# Nanobody binding to a glutaredoxin family protein from Bacillaceae

Target sequence: MKQQLTLYSKQNCHLCEVAKEELEKVKKQIGCSYEEIDIYENDELLELYGLMIPVVQYNGEIIQYGQITHHAITSFLNNGT

Starting nanobody: QVQLVESGGGVVQTGDSLMLSCTVSGHVDSRLPRGWFRQTPRKQREFVAAINYNGYVEIYGNSVKGRFTVSRDNAKNMVYLRMNSLKPEDTAVYFCAVHSRRDGGFFYEKYYKYWGQGTQVTVSS

Folding the sequences together gives this model.
Amino acid sequence: MKQQLTLYSKQNCHLCEVAKEELEKVKKQIGCSYEEIDIYENDELLELYGLMIPVVQYNGEIIQYGQITHHAITSFLNNGT
Amino acid sequence: QVQLVESGGGVVQTGDSLMLSCTVSGHVDSRLPRGWFRQTPRKQREFVAAINYNGYVEIYGNSVKGRFTVSRDNAKNMVYLRMNSLKPEDTAVYFCAVHSRRDGGFFYEKYYKYWGQGTQVTVSS
Repeated sequence: MKQQLTLYSKQNCHLCEVAKEELEKVKKQIGCSYEEIDIYENDELLELYGLMIPVVQYNGEIIQYGQITHHAITSFLNNGT
Repeated sequence: QVQLVESGGGVVQTGDSLMLSCTVSGHVDSRLPRGWFRQTPRKQREFVAAINYNGYVEIYGNSVKGRFTVSRDNAKNMVYLRMNSLKPEDTAVYFCAVHSRRDGGFFYEKYYKYWGQGTQVTVSS
């Protein structure tokens, strides 16, 4: 079972900073880590996610975007199996 | 092989509600998102709403946010669009579609690979 989330973000993004804080809570609460990807590294990522950032993805699927909350992420991980 | 059929369109008055349905038939990956677009004769096709396979992610265009609700019933292979507080500006042909990816690119029609023929919604002032 893969236990890693993906955060699509950019620099100078307040909501992305909030998202990282929320994902740190997820890691502390249930041990699920995350990888951060800057969408400006790839033009395809900009097109796919640029209007939605920050985006939290698990197993190739978006589970939350924009306003990220650890409650929603934890709820998905506990119930979305 | 894959067919999408919209229904529920019609003529309504400003302020009315209407629900569109879309039946998806044929062999399609159930994990692909579904979307709604709309088209007027003088504008490009506009993104309306999208929903991922389990319903946790609902995405709306700015012009409909707060008024429209997208949902899906995977057991019936159907997708719905409930439209509240309709305005004359909502007059359009509404299309349902199946996305080509599991996520990302929801706003752009180029990422949707199967389309219905559309259903007309006309909102009178």

All structures and binding effects here are computed, not measured, and may be mistaken.

## CDR2 and CDR3 at the target's strand and helix

Is the Arg102Gly/Gly104Gln variant better, worse or the same as the starting design? In CDR3, Arg102 grazes target Glu61, and Gly104 brushes target Leu48, Tyr49 and Ile62.

Far worse, by prediction. No reliable pose emerges, so contacts cannot tell us which mutation is responsible.

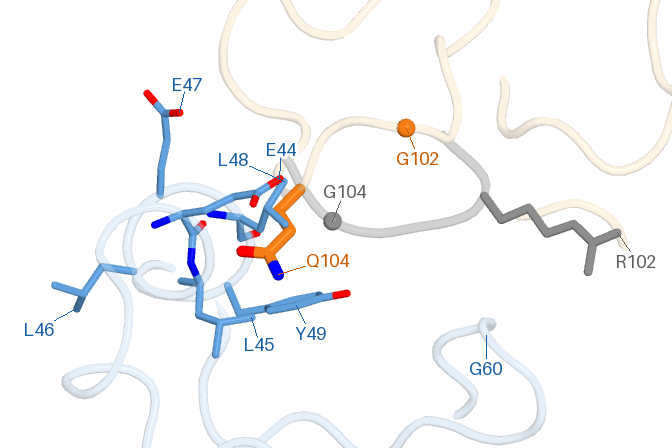
Arg102Gly and Gly104Gln overlaid on the earlier pose near target residues Glu44 to Tyr49 and Gly60, with old side chains gray, new ones orange and target residues blue. These views use one predicted model apiece and draw its polar contacts as dashes; the discussion ignores those that don't recur across predictions.

Does the Tyr53Gly/Asn54His variant enhance binding? In CDR2, Tyr53 packs against and hydrogen-bonds to target Glu61, while Asn54 only skims target Glu61 and Phe76.

Yes, predicted binding improves, and this becomes the running best. Gly53 makes no lasting contact, but His54 takes over the bond to Glu61. Removing the tyrosine may give histidine room, though neither mutation is tested alone.

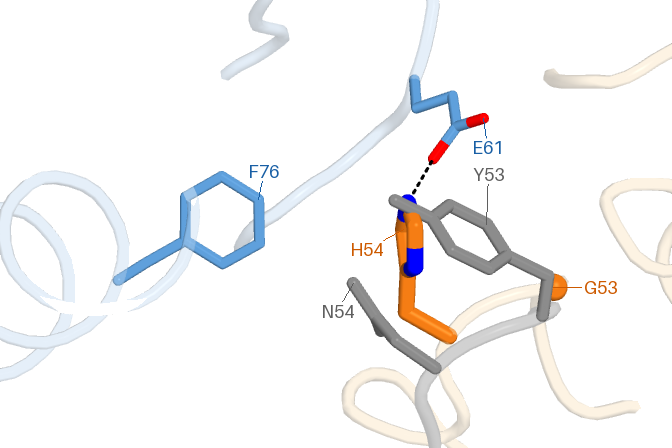
Tyr53Gly and Asn54His beside target Glu61 and Phe76.

Evaluate Ile59Pro/Tyr111Glu: better binder, worse binder or equivalent? CDR2's Ile59 rests on target Met52 and Tyr65. CDR3's Tyr111 lies against target Glu47 and Leu48, hydrogen-bonding to the former.

A far worse predicted binder, with no dependable pose. Proline may distort CDR2, and the new glutamate may repel target Glu47.

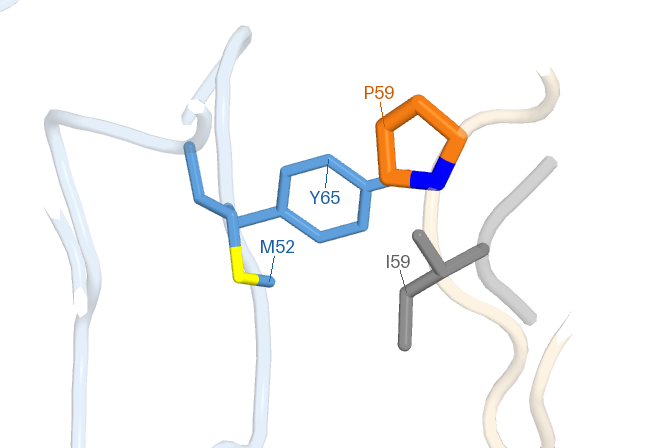
Ile59Pro overlaid on the earlier pose near target Met52 and Tyr65.

What does Gly104Met do to affinity? In the running best, this CDR3 glycine lightly touches target Leu48 and Tyr49.

It sharply reduces predicted affinity, and the binder cannot be placed with confidence. The loop probably has little room for a side chain here, or needs a backbone shape that glycine adopts most easily.

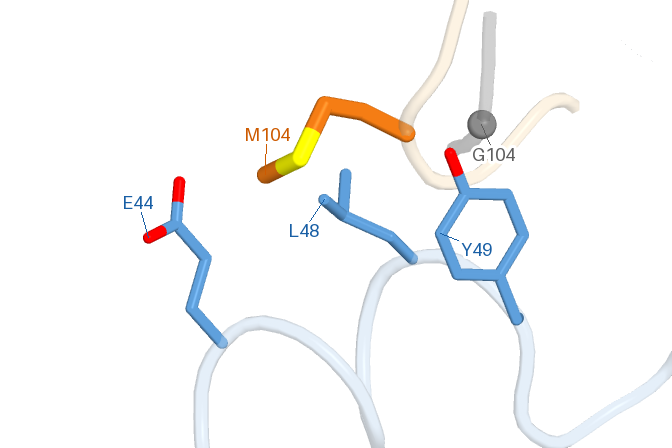
Gly104Met overlaid on the earlier pose near target Glu44, Leu48 and Tyr49.

Is Asn52Asp better, worse or the same as the running best? Asn52, in CDR2, hydrogen-bonds to the backbone of target Ile62.

Worse, as modelled. Asp52 merely grazes Ile62. Unlike an amide, a carboxylate cannot donate a hydrogen bond, and its charge may be unwelcome near target Glu61.

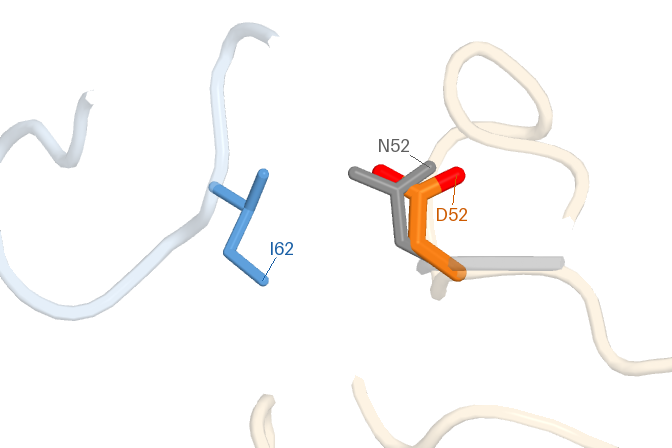
Asn52Asp beside target Ile62.

Does the His54Asn/Tyr108Lys variant enhance binding? CDR2's His54 hydrogen-bonds to target Glu61, and CDR3's Tyr108 leans on target Glu47.

No, predicted binding falls steeply, leaving no trustworthy pose. Lysine might seem a natural partner for glutamate, but the two lost rings may matter more. Their effects cannot be separated here.

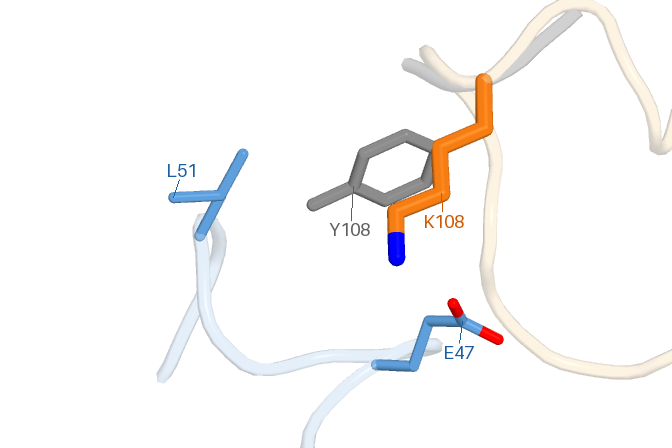
Tyr108Lys overlaid on the earlier pose near target Glu47 and Leu51.

Evaluate Asn52Gln/Glu58Met: better, worse or equivalent? In CDR2, Asn52 hydrogen-bonds to the backbone of target Ile62, and Glu58 uses its own backbone to bond to target Tyr65.

A better predicted binder, so both mutations are carried forward. Met58 keeps the backbone bond. Gln52 only brushes target Glu61 and Ile62, but binder His54 now packs against Glu61 and bonds to the Ile62 backbone. The gain may reflect this rearrangement, or the removal of a negative charge facing an acidic target.

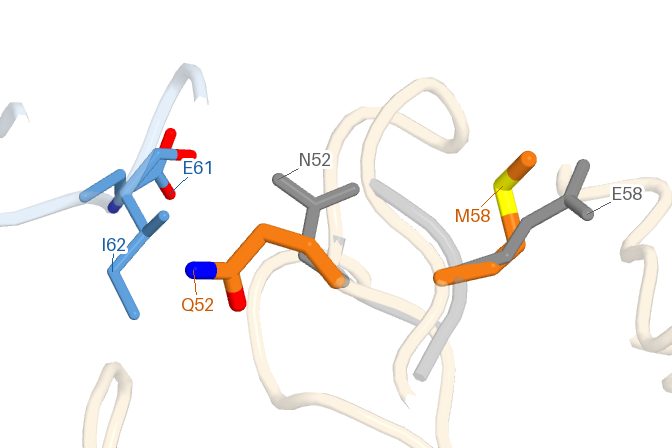
Asn52Gln and Glu58Met with target Glu61 and Ile62.

## Around the target's Gly60, Glu61 and Ile62

What does Arg102Tyr do to affinity? In the running best, this CDR3 arginine forms a salt bridge with target Glu61.

It greatly reduces computed affinity. Tyr102 finds no stable contact, probably because a neutral ring cannot replace a long, flexible, positive side chain beside a carboxylate.

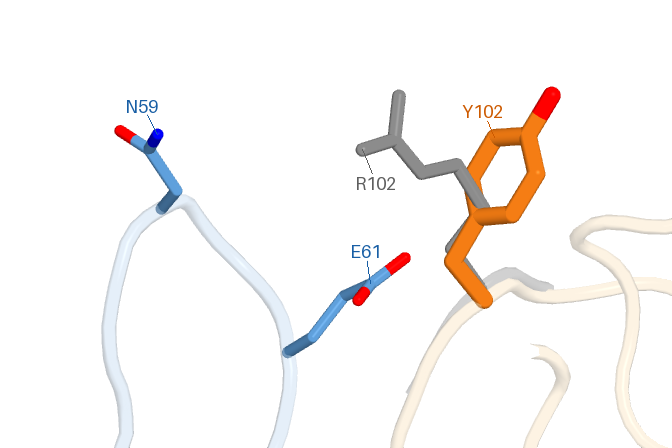
Arg102Tyr near target Asn59 and Glu61.

Is Asp103Ser better, worse or the same as the running best? CDR3's Asp103 hydrogen-bonds to target Tyr49, Gln57 and the Ile62 backbone, and sits against Tyr49, Glu61 and Ile62.

Far better in the prediction, making it the new running best. Ser103 keeps the bonds to Tyr49 and Gln57 and the packing against Ile62, while its bond to the target backbone moves to Gly60. Binder Gln52 now settles against Glu61 and Ile62 and bonds to the latter's backbone. A small neutral hydroxyl likely preserves the polar network without repelling Glu61.

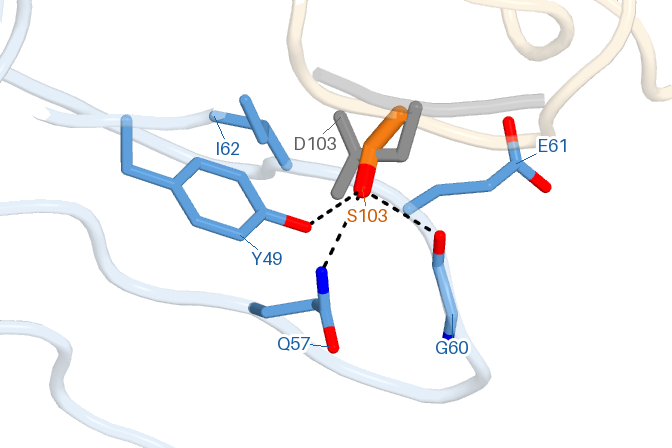
Asp103Ser among target Tyr49, Gln57, Gly60, Glu61 and Ile62.

Does the Gln52His/Lys110Tyr variant enhance binding? CDR2's Gln52 holds target Glu61 and Ile62 as just described, and CDR3's Lys110 forms a salt bridge with target Glu47.

No, modelled binding is much weaker, and the pose is uncertain. Tyrosine cannot supply the salt bridge, and histidine may lack glutamine's reach. Either could contribute.

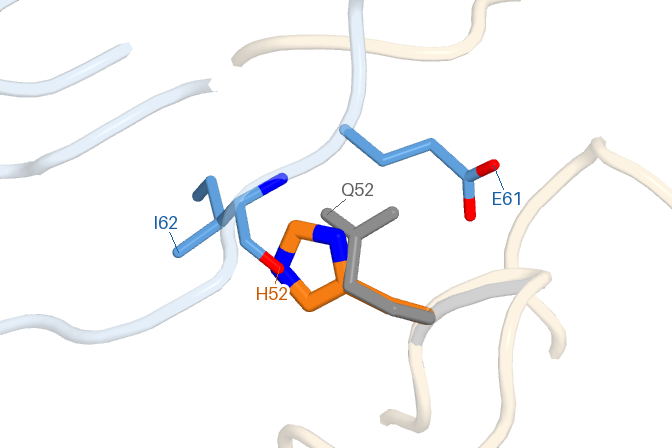
Gln52His overlaid on the earlier pose near target Glu61 and Ile62.

What does Arg102Asn do to affinity? Besides pairing with target Glu61, CDR3's Arg102 now lies against target Gly60 and hydrogen-bonds to the backbone of target Asn59.

It reduces predicted affinity. Asn102 only skims Gly60 and Glu61, suggesting that polarity is no substitute for arginine's length and charge.

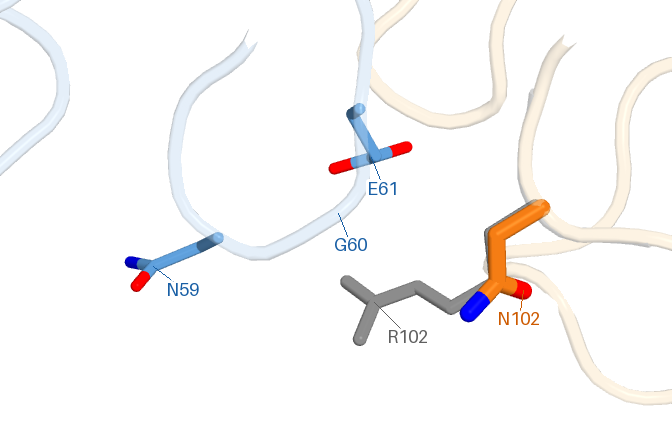
Arg102Asn beside target Asn59, Gly60 and Glu61.

What happens to affinity with Phe106Leu? This CDR3 phenylalanine covers target Met52 and Ile62.

Expected affinity drops. Leu106 keeps only Met52. Elsewhere, binder Gln52 loses its packing against target Glu61 and its bond to the Ile62 backbone, and binder Tyr108 leaves target Glu47. The broader ring may steady both loops by spanning two hydrophobic residues.

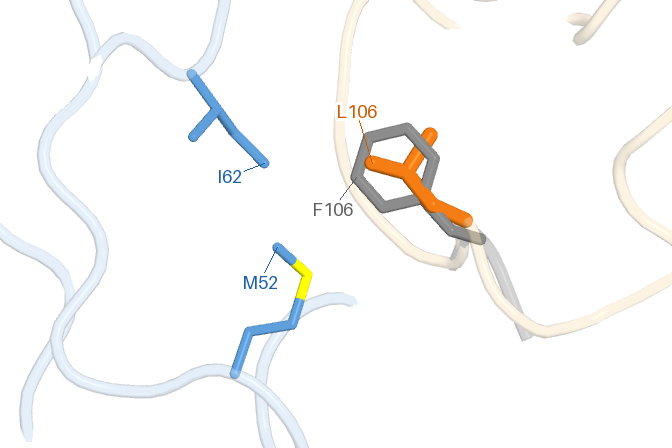
Phe106Leu beside target Met52 and Ile62.

Is Arg102His/Tyr111Met better, worse or the same as the running best? In CDR3, Arg102 engages target Asn59, Gly60 and Glu61, while Tyr111 bonds to target Glu47 and rests on it and Leu48.

Far worse, as computed. His102 just grazes Gly60 and Glu61, and Met111 hardly reaches Leu48. Binder Arg101 and Tyr108 also lose their packing against the target helix. Binder Arg31 picks up Asn59 and Glu61, apparently too little to offset weakening two sites.

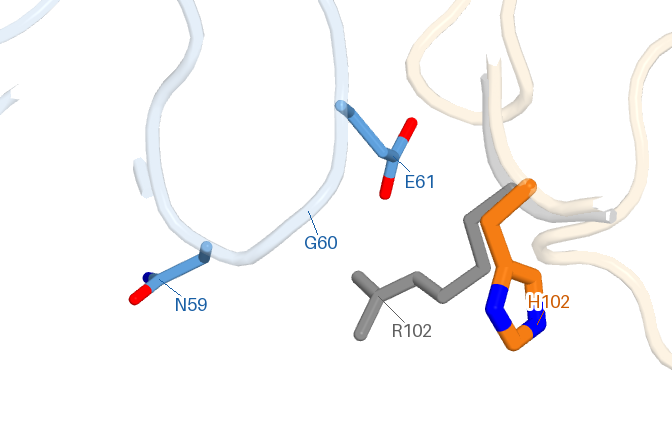
Arg102His beside target Asn59, Gly60 and Glu61.

Does the Gln52Leu/Ser103Tyr variant enhance binding? CDR2's Gln52 contacts target Glu61 and bonds to the Ile62 backbone. CDR3's Ser103 bonds to target Tyr49, Gln57 and Gly60, and both residues pack against Ile62.

No, it strongly reduces predicted binding. Leu52 touches Ile62 and Tyr103 lies against target Leu48, but neither forms a hydrogen bond. Binder Gly53, His54 and Arg102 lose bonds too. Leucine's side chain has no donor, and tyrosine is probably too large for serine's niche.

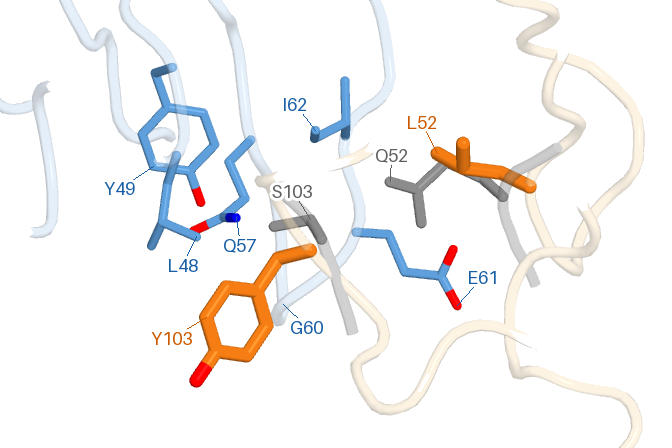
Gln52Leu and Ser103Tyr with target Leu48, Tyr49, Gln57 and Gly60 to Ile62.

## The flanks, from the target's Phe76 to its Glu47

Evaluate Gly53Tyr/His54Asn, which restores two starting CDR2 residues: better, worse or equivalent? Gly53 and His54 both bond to target Glu61 through their backbones. His54 also packs against target Glu61 and Phe76 and bonds to the Ile62 backbone.

A far worse predicted binder. Tyr53 scarcely meets Glu61, and Asn54 bonds to Glu61 and Ile62 but misses Phe76. Binder Ser103 loses target Gly60 and Ile62. Glycine and histidine together may allow a loop shape that also helps seat CDR3.

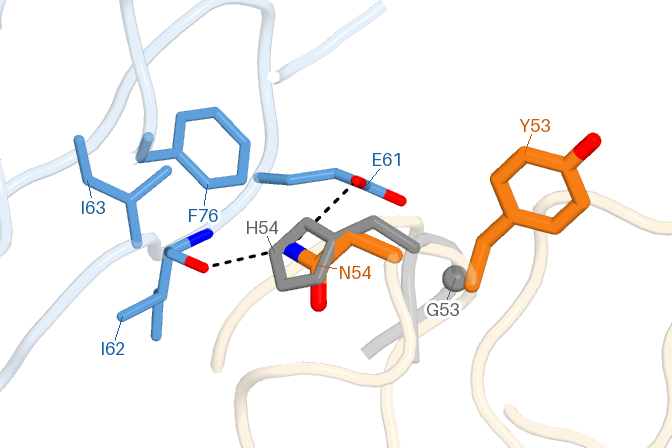
Gly53Tyr and His54Asn near target Glu61, Ile62, Ile63 and Phe76.

What does Tyr56Phe do to affinity? Tyr56, in CDR2, makes only glancing contact with target Phe76.

It leaves predicted affinity about the same, and the running best keeps tyrosine. Phe56 touches Phe76 just as lightly, so the hydroxyl seems to contribute little.

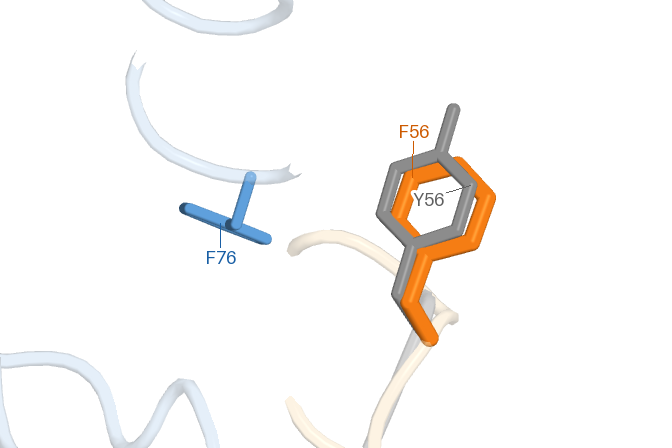
Tyr56Phe beside target Phe76.

Is Met58Gly/Tyr111Phe better, worse or the same as the running best? The backbone of CDR2's Met58 bonds to target Tyr65. CDR3's Tyr111 bonds to target Glu47 and packs against it and Leu48.

Far worse, by prediction. Gly58 keeps the backbone bond and Phe111 keeps the packing, but the bond to Glu47 disappears. Binder Gly53 and Ser103 also lose contacts. The missing hydroxyl, a floppier CDR2, or both could be responsible.

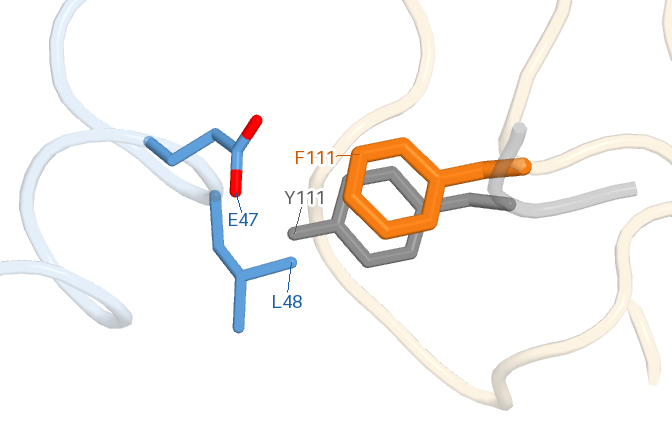
Tyr111Phe beside target Glu47 and Leu48.

Does the Gly53Tyr/Phe107Leu variant enhance binding? CDR2's Gly53 bonds through its backbone to target Glu61, and CDR3's Phe107 lies across target Leu51 and Met52.

No, computed binding is far weaker. Tyr53 only brushes Glu61, Leu107 only brushes Leu51, and binder Gln52 and His54 lose their hold on Glu61. Added bulk may displace CDR2, while leucine may leave the hydrophobic patch poorly covered.

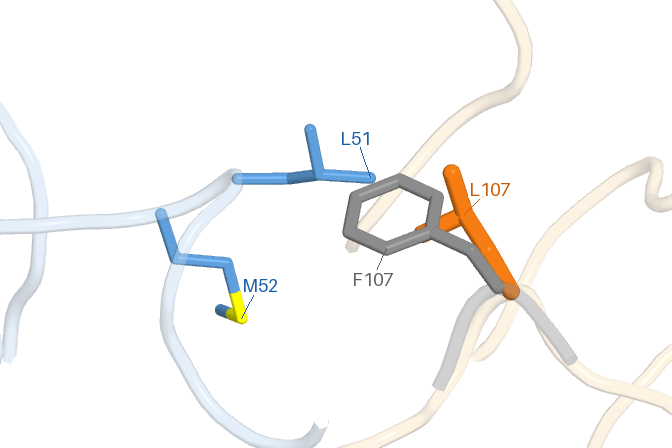
Phe107Leu beside target Leu51 and Met52.

Evaluate Gln52Arg/Gly104Glu: better binder, worse binder or equivalent? CDR2's Gln52 packs against target Glu61 and Ile62 and bonds to the Ile62 backbone. CDR3's Gly104 skims target Leu48, Tyr49 and Ile62.

A far worse predicted binder, with no convincing pose. This fits the idea that binder position 104 needs glycine, although Arg52 may add to the damage.

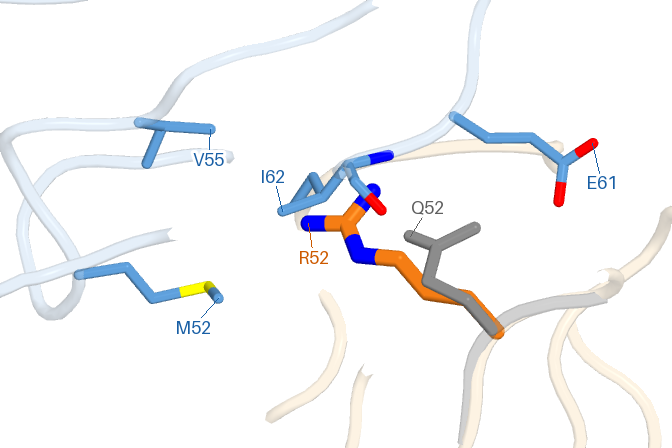
Gln52Arg overlaid on the earlier pose near target Met52, Val55, Glu61 and Ile62.

## The whole interface

The overall best design carries Asn52Gln, Tyr53Gly, Asn54His, Glu58Met and Asp103Ser. Its interface is confidently modelled, and it is predicted to bind far better than the start.

Final sequence: QVQLVESGGGVVQTGDSLMLSCTVSGHVDSRLPRGWFRQTPRKQREFVAAIQGHGYVMIYGNSVKGRFTVSRDNAKNMVYLRMNSLKPEDTAVYFCAVHSRRSGGFFYEKYYKYWGQGTQVTVSS

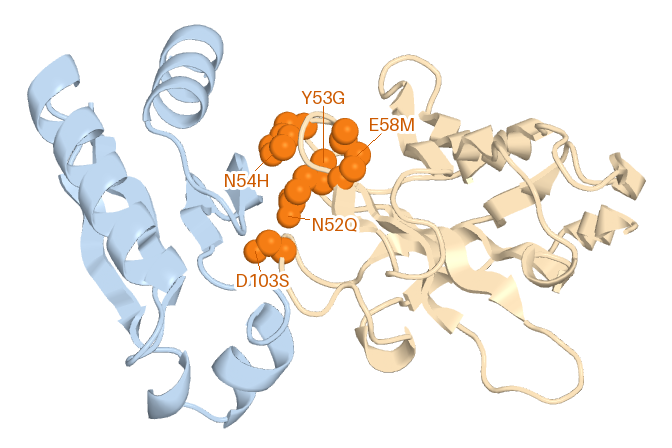
The final complex, with the target pale blue, the binder pale orange and side chains that differ from the start as orange spheres.

Along the target's Glu61 to Tyr65 strand, the predictions favor a CDR2 with a neutral amide at 52 and glycine at 53 paired with histidine at 54. Binder Val57 and Ile59 supply hydrophobic packing, Met58 bonds through its backbone, and position 56 accepts tyrosine or phenylalanine.

In CDR3, single mutations point to arginine at 102 for target Glu61, a small neutral hydroxyl at 103, glycine at 104, and an aromatic ring at 106 over target Met52 and Ile62. Paired mutations give less direct support for keeping binder Phe107 on target Leu51 and Met52, and binder Tyr108, Lys110 and Tyr111 around target Glu47. Binder Arg101 pairs with target Glu44 and binder Gly105 bonds to the backbone of target Leu48, though neither is varied.

The predictions disfavor negative charge at binder positions 52 and 103, bulk at 104 and probably 103, smaller replacements for the two CDR3 phenylalanines, and giving up the salt bridges to this acidic surface.